# Nanobody mutations against a Saganbacteria DUF4258 protein

A histidine on a helix near the N-terminus marks this site on the DUF4258 domain-containing protein from Saganbacteria. Around it lie arginines, lysines, strand residues and an isoleucine-bearing loop. All structures and effects described here were computed, and none was confirmed by experiment.

Target sequence: MLVYHPHAEKQLTERGIAKAEVERVINKPHQVLTTGIPGRQVAQKILSKGGKRFLYRVVYAIENTTKIVITAYRTSKIKKYLREVYNEG

Starting nanobody: EVQLQESGGGLVQAGGSLRLSCAASGRTSIIDFMGWFRQAPGKEREFVAEISSDGSYTYYADSVKGRFTISRDNAKNTVYLQMNSLKPEDTAVYYCAAFSPEDALYKYWGQGTQVTVSS

Modelled complex:
Amino acid sequence: MLVYHPHAEKQLTERGIAKAEVERVINKPHQVLTTGIPGRQVAQKILSKGGKRFLYRVVYAIENTTKIVITAYRTSKIKKYLREVYNEG
Amino acid sequence: EVQLQESGGGLVQAGGSLRLSCAASGRTSIIDFMGWFRQAPGKEREFVAEISSDGSYTYYADSVKGRFTISRDNAKNTVYLQMNSLKPEDTAVYYCAAFSPEDALYKYWGQGTQVTVSS
Repeated sequence: MLVYHPHAEKQLTERGIAKAEVERVINKPHQVLTTGIPGRQVAQKILSKGGKRFLYRVVYAIENTTKIVITAYRTSKIKKYLREVYNEG
Repeated sequence: EVQLQESGGGLVQAGGSLRLSCAASGRTSIIDFMGWFRQAPGKEREFVAEISSDGSYTYYADSVKGRFTISRDNAKNTVYLQMNSLKPEDTAVYYCAAFSPEDALYKYWGQGTQVTVSS
């Protein structure tokens, strides 16, 4: 079950990130990063938007079985992160 | 860049209270969360608490839940840690930190402020 914190609602609006994009990232991520904070994770995935590729990162907390979206970020600087993710794999 | 300045540390008796402050300056608009970490002698740095930039999300380590409260005053770009019912095991250097969603980690750190709780 996916829930959005009010902070995430504001950040998605300000950054032009659709909830459908967040769902695609969280449900089938390319990678999940740990943050060193118990119950907090970052899912990331490369998605196309307007014919251009972006790396999306979604920060979420887990409470029981619920994933609570806290914030999300999008960057076009994907070549750096692609090398780190795929070259290690 | 973001600069963080802690204040409010000191010596306090067990059961007492102390309030830490962290003033942020620079490019603070890029920061989603600010938080507090602590490091006791001979131990690794550990998470204490964090708060979102709009104050609506807070999260606490189990060891401090119910005793510590994180808050913020956005007009002053300042985050506070109210520490109540202090125990000797809370003795540590407390660091203010700011999370970068672009880097997916706490990137910016203050110099730390010492908190010592005597029995």

Residues are numbered sequentially along each chain, without an antibody numbering scheme. Every mutation was in the nanobody, and each variant was built on and compared with the running best, initially the starting design.

## 1. Tyr57Ile

Tyr57Ile, in CDR2, ranked worse and was dropped. The tyrosine had rested against target His5 and Ile70, whereas the variant could not be placed reliably. Isoleucine is hydrophobic too, but may lack the reach and flat face needed to cover that pair.

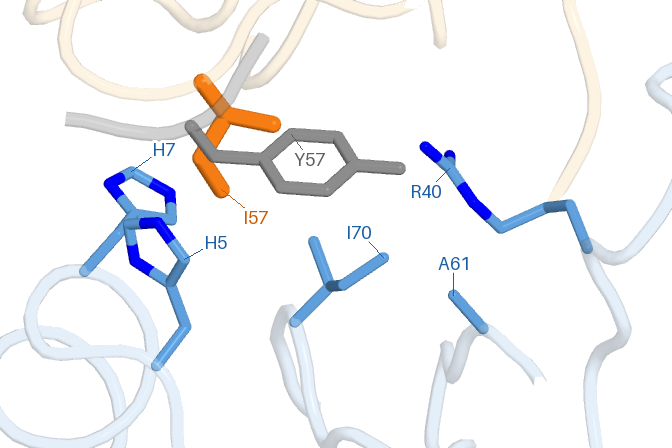
Tyr57Ile near target His5, Arg40 and Ile70, with the old side chain gray, the new one orange and target residues blue. The close-ups each come from a single predicted structure, whose polar contacts are dashed; the text counts only contacts that most of the models share.

## 2. Asp32Met and Phe33Tyr

Together, Asp32Met and Phe33Tyr in CDR1 were far inferior by the score and were discarded. Asp32 had formed a salt bridge with target Arg15 and a hydrogen bond to Thr71, while Phe33 lay against Ile70 and Thr71. No dependable pose emerged. Either the lost charge or the added hydroxyl could have been responsible.

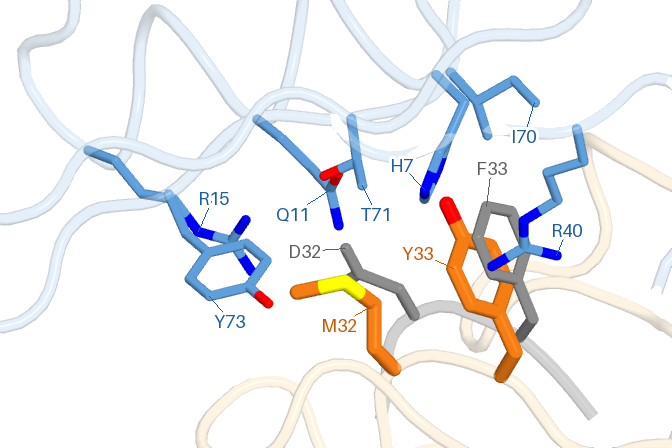
Asp32Met and Phe33Tyr with target Arg15, Ile70 and Thr71.

## 3. Ser52Asn

Predicted binding was weaker with Ser52Asn in CDR2, so serine stayed. It had sat against target His7, and with asparagine the binding mode became uncertain. The larger amide may have been hard to fit beside the histidine ring.

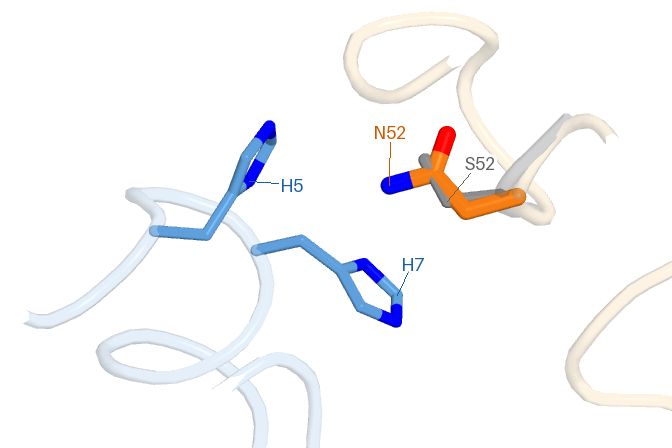
Ser52Asn beside target His5 and His7.

## 4. Asp32Glu

Asp32Glu in CDR1 was predicted to stabilize the complex and became the running best. Glutamate preserved the salt bridge to target Arg15 and the hydrogen bond and packing with Thr71. It also lay against target His7 and hydrogen-bonded to it. The extra methylene apparently let the same charge serve a wider set of partners.

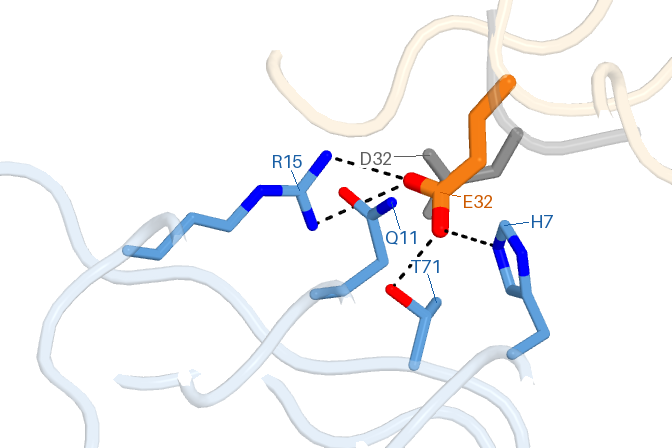
Asp32Glu among target His7, Gln11, Arg15 and Thr71.

## 5. Tyr57Arg

Tyr57Arg ranked far worse and was set aside. Like tyrosine, arginine reached target His5 and Ile70 from CDR2, but it brought a positive charge close to target Arg40. Repulsion probably added to the cost of losing the aromatic ring.

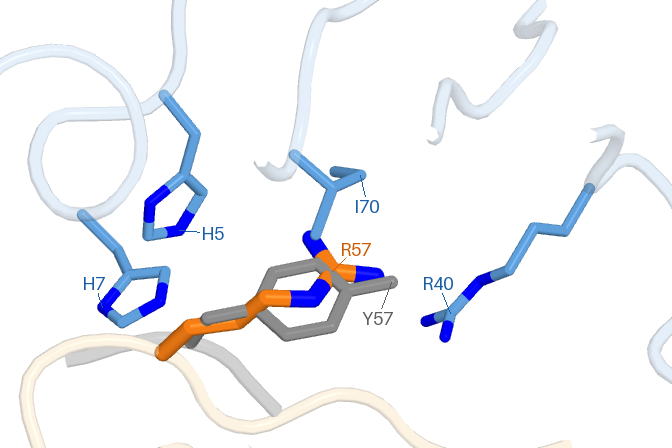
Tyr57Arg near target His5, Arg40 and Ile70.

## 6. Glu32Gly

Glu32Gly was predicted to destabilize the complex severely, and glutamate was retained. The mutation removed the CDR1 side chain that had linked target His7, Arg15 and Thr71, and the variant had no reliable placement. Those polar contacts appeared central, although glycine may also have loosened the loop.

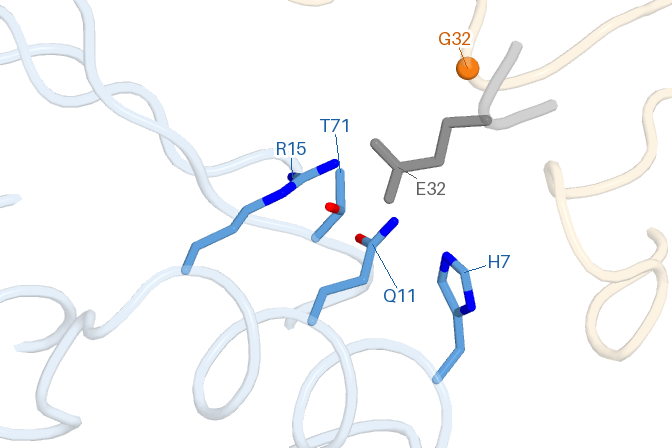
Glu32Gly with target His7, Arg15 and Thr71.

## 7. Glu32Leu and Asp54Met

Predicted binding was much weaker when Glu32Leu in CDR1 was combined with Asp54Met in CDR2, and neither was kept. In the running best, both acids had hydrogen-bonded to target His7, with Glu32 also pairing with Arg15 and Asp54 with Lys10. The variant's pose was unresolved. Hydrophobic side chains cannot supply such salt bridges, though each mutation's share of the loss remained unknown.

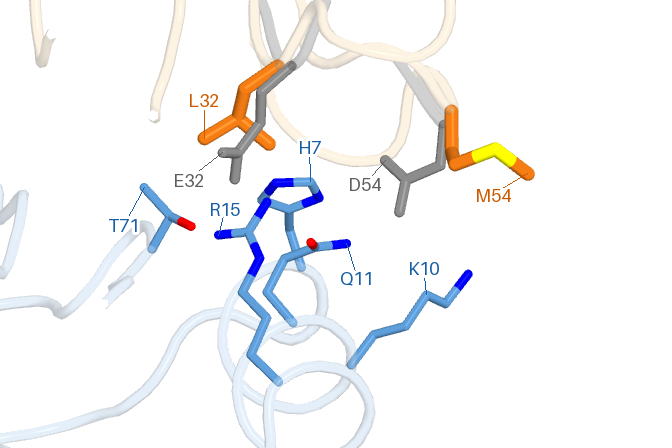
Glu32Leu and Asp54Met, laid onto the earlier design's pose, near target His7, Lys10 and Arg15.

## 8. Tyr57Glu

Tyr57Glu in CDR2 was far inferior by the score and went no further. Tyrosine's packing on target His5 and Ile70 gave way to an uncertain binding mode. An acid might have complemented target Arg40, but any such attraction seemingly could not replace the ring.

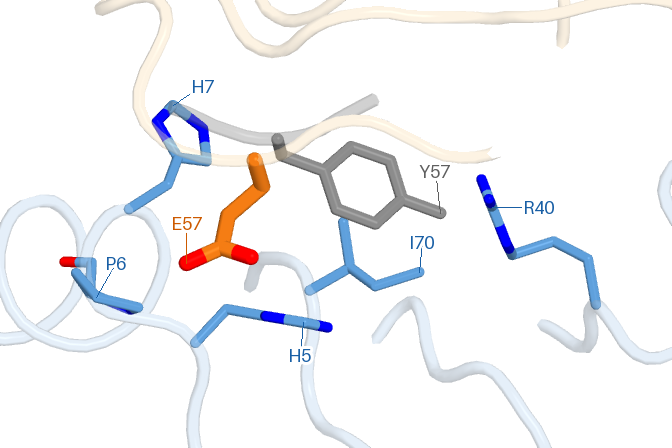
Tyr57Glu near target His5, Arg40 and Ile70.

## 9. Ser52His

With Ser52His in CDR2, the design ranked far worse, leaving the running best unchanged. Serine had fitted against target His7, but the histidine variant could not be positioned with confidence. As with asparagine, crowding was a plausible cause.

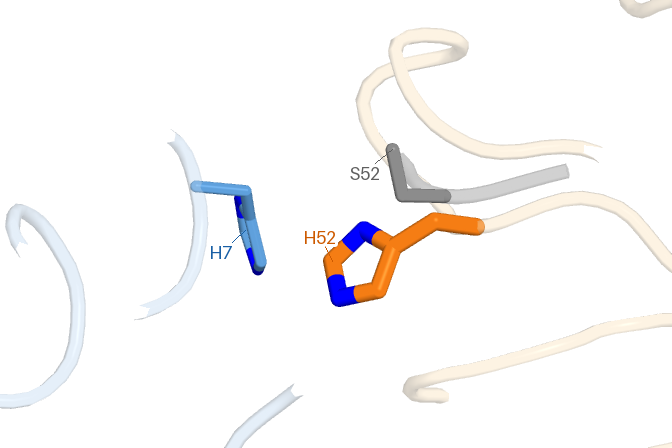
Ser52His next to target His7.

## 10. Ser56Asn and Tyr57Thr

The CDR2 pair Ser56Asn and Tyr57Thr was predicted to destabilize the complex greatly and was dropped. Ser56 had only grazed target His5 and His7, while Tyr57 had covered His5 and Ile70. No trustworthy pose was obtained. Losing the tyrosine would fit the earlier results, but asparagine may have contributed.

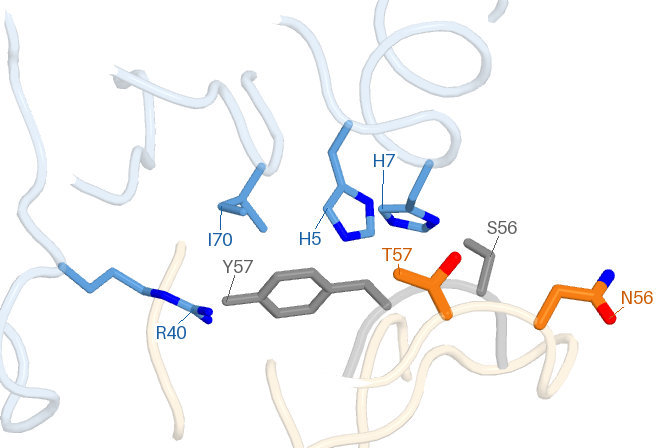
Ser56Asn and Tyr57Thr with target His5, His7 and Ile70.

## 11. Ser52Tyr

Ser52Tyr gave much weaker predicted binding and was not adopted. A bulky ring replaced the small CDR2 side chain touching target His7, and the arrangement of the complex became unclear. Asparagine, histidine and tyrosine can all form hydrogen bonds, so size seemed their likelier shared problem.

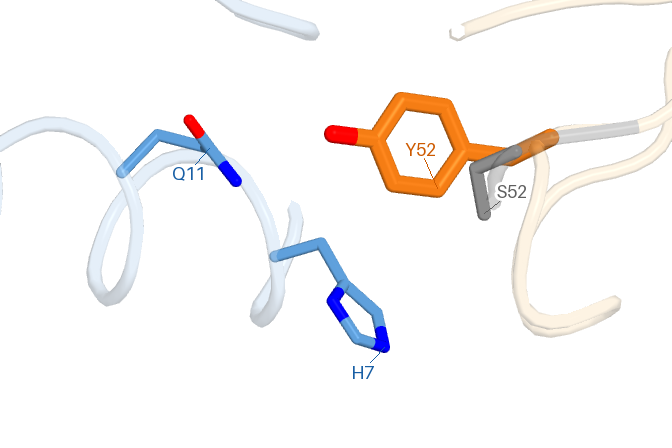
Ser52Tyr near target His7 and Gln11.

## 12. Tyr57Gln

Tyr57Gln in CDR2 ranked far worse, and tyrosine remained. The variant lacked a convincing pose, so its contacts could not be compared with tyrosine's on target His5 and Ile70. Since glutamine is neutral, the result suggested that losing the ring was costly even without introducing a charge.

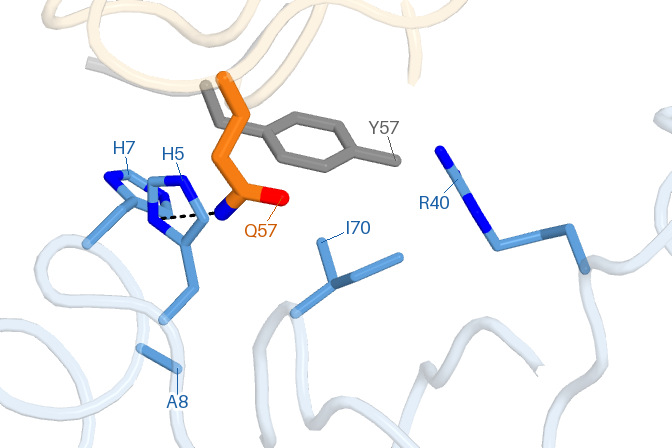
Tyr57Gln near target His5, Arg40 and Ile70.

## 13. Lys107Asn

Lys107Asn in CDR3 was superior by the score and joined Asp32Glu in the running best. Neither lysine nor asparagine touched the target consistently. Elsewhere, framework Phe37 gained packing on target Ile37, while in CDR3 Phe99 met target Tyr73 and the Asp103 backbone hydrogen-bonded to it. The effect was presumably indirect, perhaps through loop shape or reduced positive charge near a basic site.

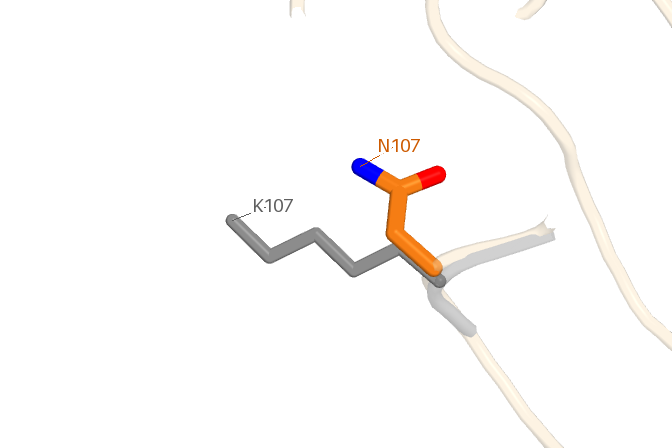
Lys107Asn, with no target residue close enough to be drawn.

## 14. Asp103Glu and Leu105Tyr

Predicted binding was stronger with Asp103Glu and Leu105Tyr in CDR3, and both were carried forward. Glu103 kept the backbone hydrogen bond to target Tyr73 and added a salt bridge to Lys80, although it also approached the like-charged Glu84. Leu105 had merely brushed target Thr34 and Thr35, whereas tyrosine settled against Thr35. Longer reach may have helped at either position, but neither mutation was tested alone.

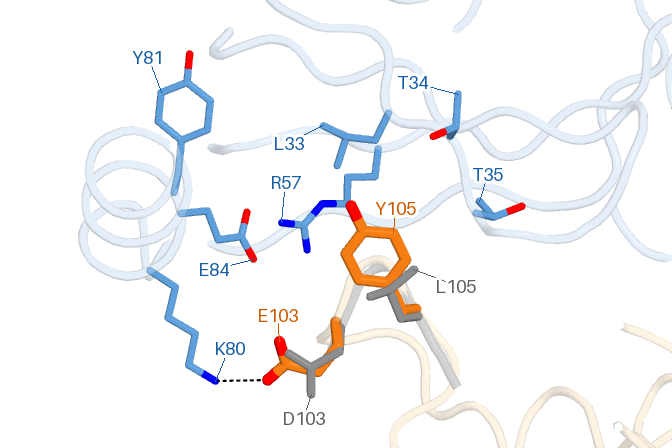
Asp103Glu and Leu105Tyr with target Thr34, Thr35, Lys80 and Glu84.

## 15. Glu102Ala

Glu102Ala in CDR3 was inferior by the score and was not kept. The backbone hydrogen bond at this position switched from target Arg57 to Tyr81, and nanobody Ala104 lost its packing on Arg57. A new backbone hydrogen bond from nanobody Ser56 to target His5 did not offset the change. Glutamate may have helped position the loop, since its own contact had been through the main chain.

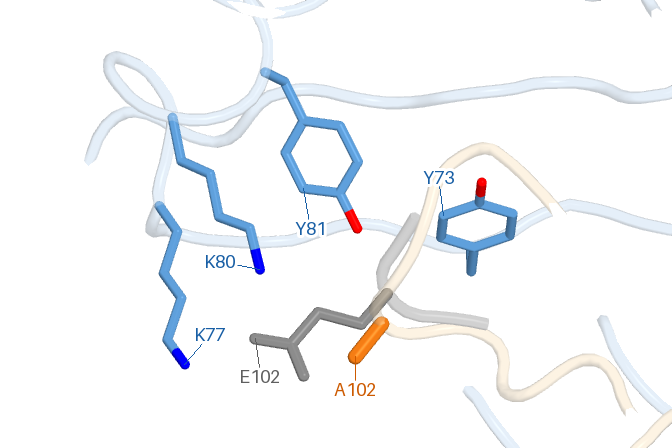
Glu102Ala near target Tyr73, Lys77, Lys80 and Tyr81.

## 16. Tyr105Trp

Tyr105Trp in CDR3 ranked worse, so tyrosine was retained. Tryptophan still lay on target Thr35 and also reached Ile37, but nanobody Tyr106 lost its own contact with Ile37. Nanobody Ala104 left target Arg57, and the Glu103 backbone traded target Tyr73 for Tyr81. The larger ring seemed to gain surface at its neighbors' expense.

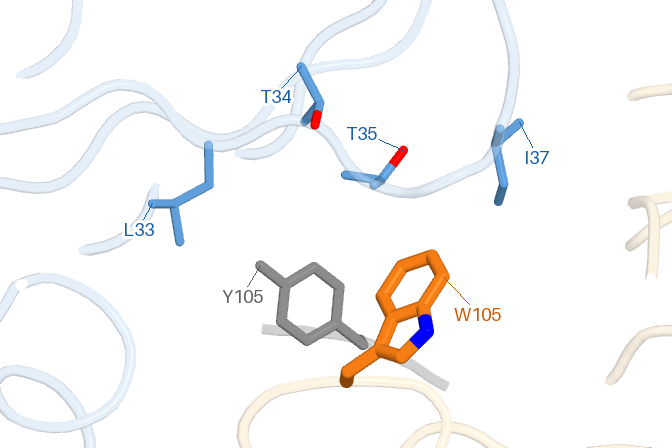
Tyr105Trp beside target Thr35 and Ile37.

## 17. Glu50Asp and Tyr57Ser

Glu50Asp with Tyr57Ser, both in CDR2, was predicted to destabilize the complex substantially and was discarded. Aspartate preserved the salt bridge to target Arg40. In the running best, Tyr57 had hydrogen-bonded to Arg40 and packed on His5 and Ile70, whereas serine only skimmed His5, His7 and Ile70.

Farther away, nanobody Glu32 lost contact with target Gln11, Ala104 lost Arg57, and the Glu103 backbone shifted from Tyr73 to Tyr81. The missing ring was a likely cause, though the shorter acid could not be excluded.

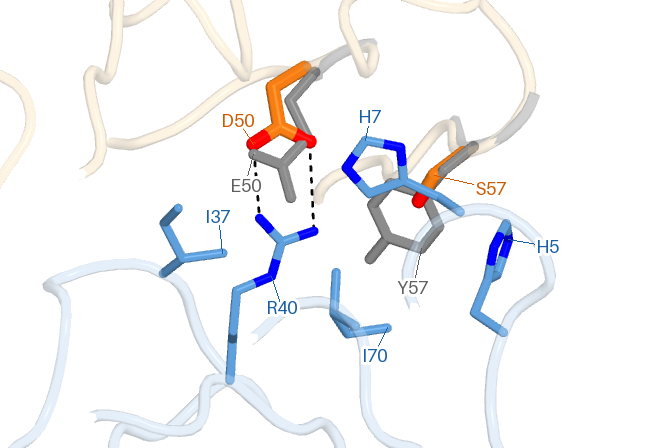
Glu50Asp and Tyr57Ser with target His5, Arg40 and Ile70.

## The resulting design

The overall best was variant 14, carrying Asp32Glu, Asp103Glu, Leu105Tyr and Lys107Asn. It ranked far better than the start, and its interface was predicted with confidence.

Final nanobody: EVQLQESGGGLVQAGGSLRLSCAASGRTSIIEFMGWFRQAPGKEREFVAEISSDGSYTYYADSVKGRFTISRDNAKNTVYLQMNSLKPEDTAVYYCAAFSPEEAYYNYWGQGTQVTVSS

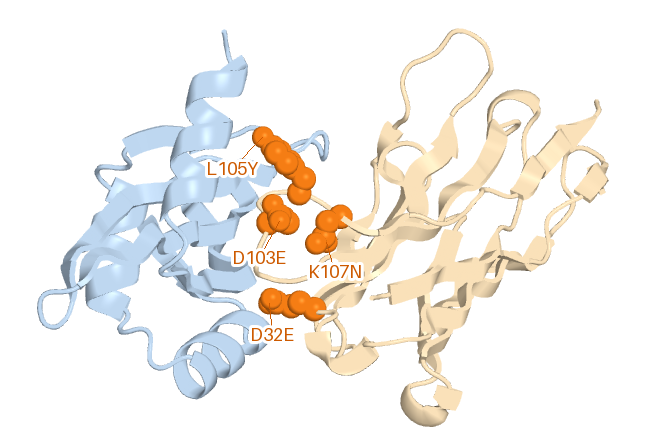
The whole final complex, with the target pale blue, the nanobody pale orange and side chains that differ from the start as orange spheres.

## What the predictions favored

The predictions favored acids facing the target's basic residues. Nanobody Glu32 had the clearest support, spanning target His7, Arg15 and Thr71, outranking aspartate and far outranking glycine. Nanobody Glu50, Asp54 and Glu103 paired with target Arg40, Lys10 and Lys80 respectively, though their individual contributions were not isolated.

Aromatic side chains supplied much of the packing. Nanobody Tyr57, over target His5 and Ile70, was preferred to every replacement tried, none of which was aromatic. Phe33 also met target Ile70, while Phe37, Phe47, Tyr59 and Tyr106 gathered around target Ile37, and Phe99 and Pro101 lay on target Tyr73.

Elsewhere, the models preferred a small serine at nanobody position 52 beside target His7, glutamate over alanine at 102, tyrosine over tryptophan at 105, and asparagine over lysine at 107. They argued against removing the acid at 32, adding bulk at 52, or giving up the ring at 57, including for a positive charge near target Arg40. They also disfavored the CDR3 mutations that loosened the loop's contacts with target Arg57 and Tyr73.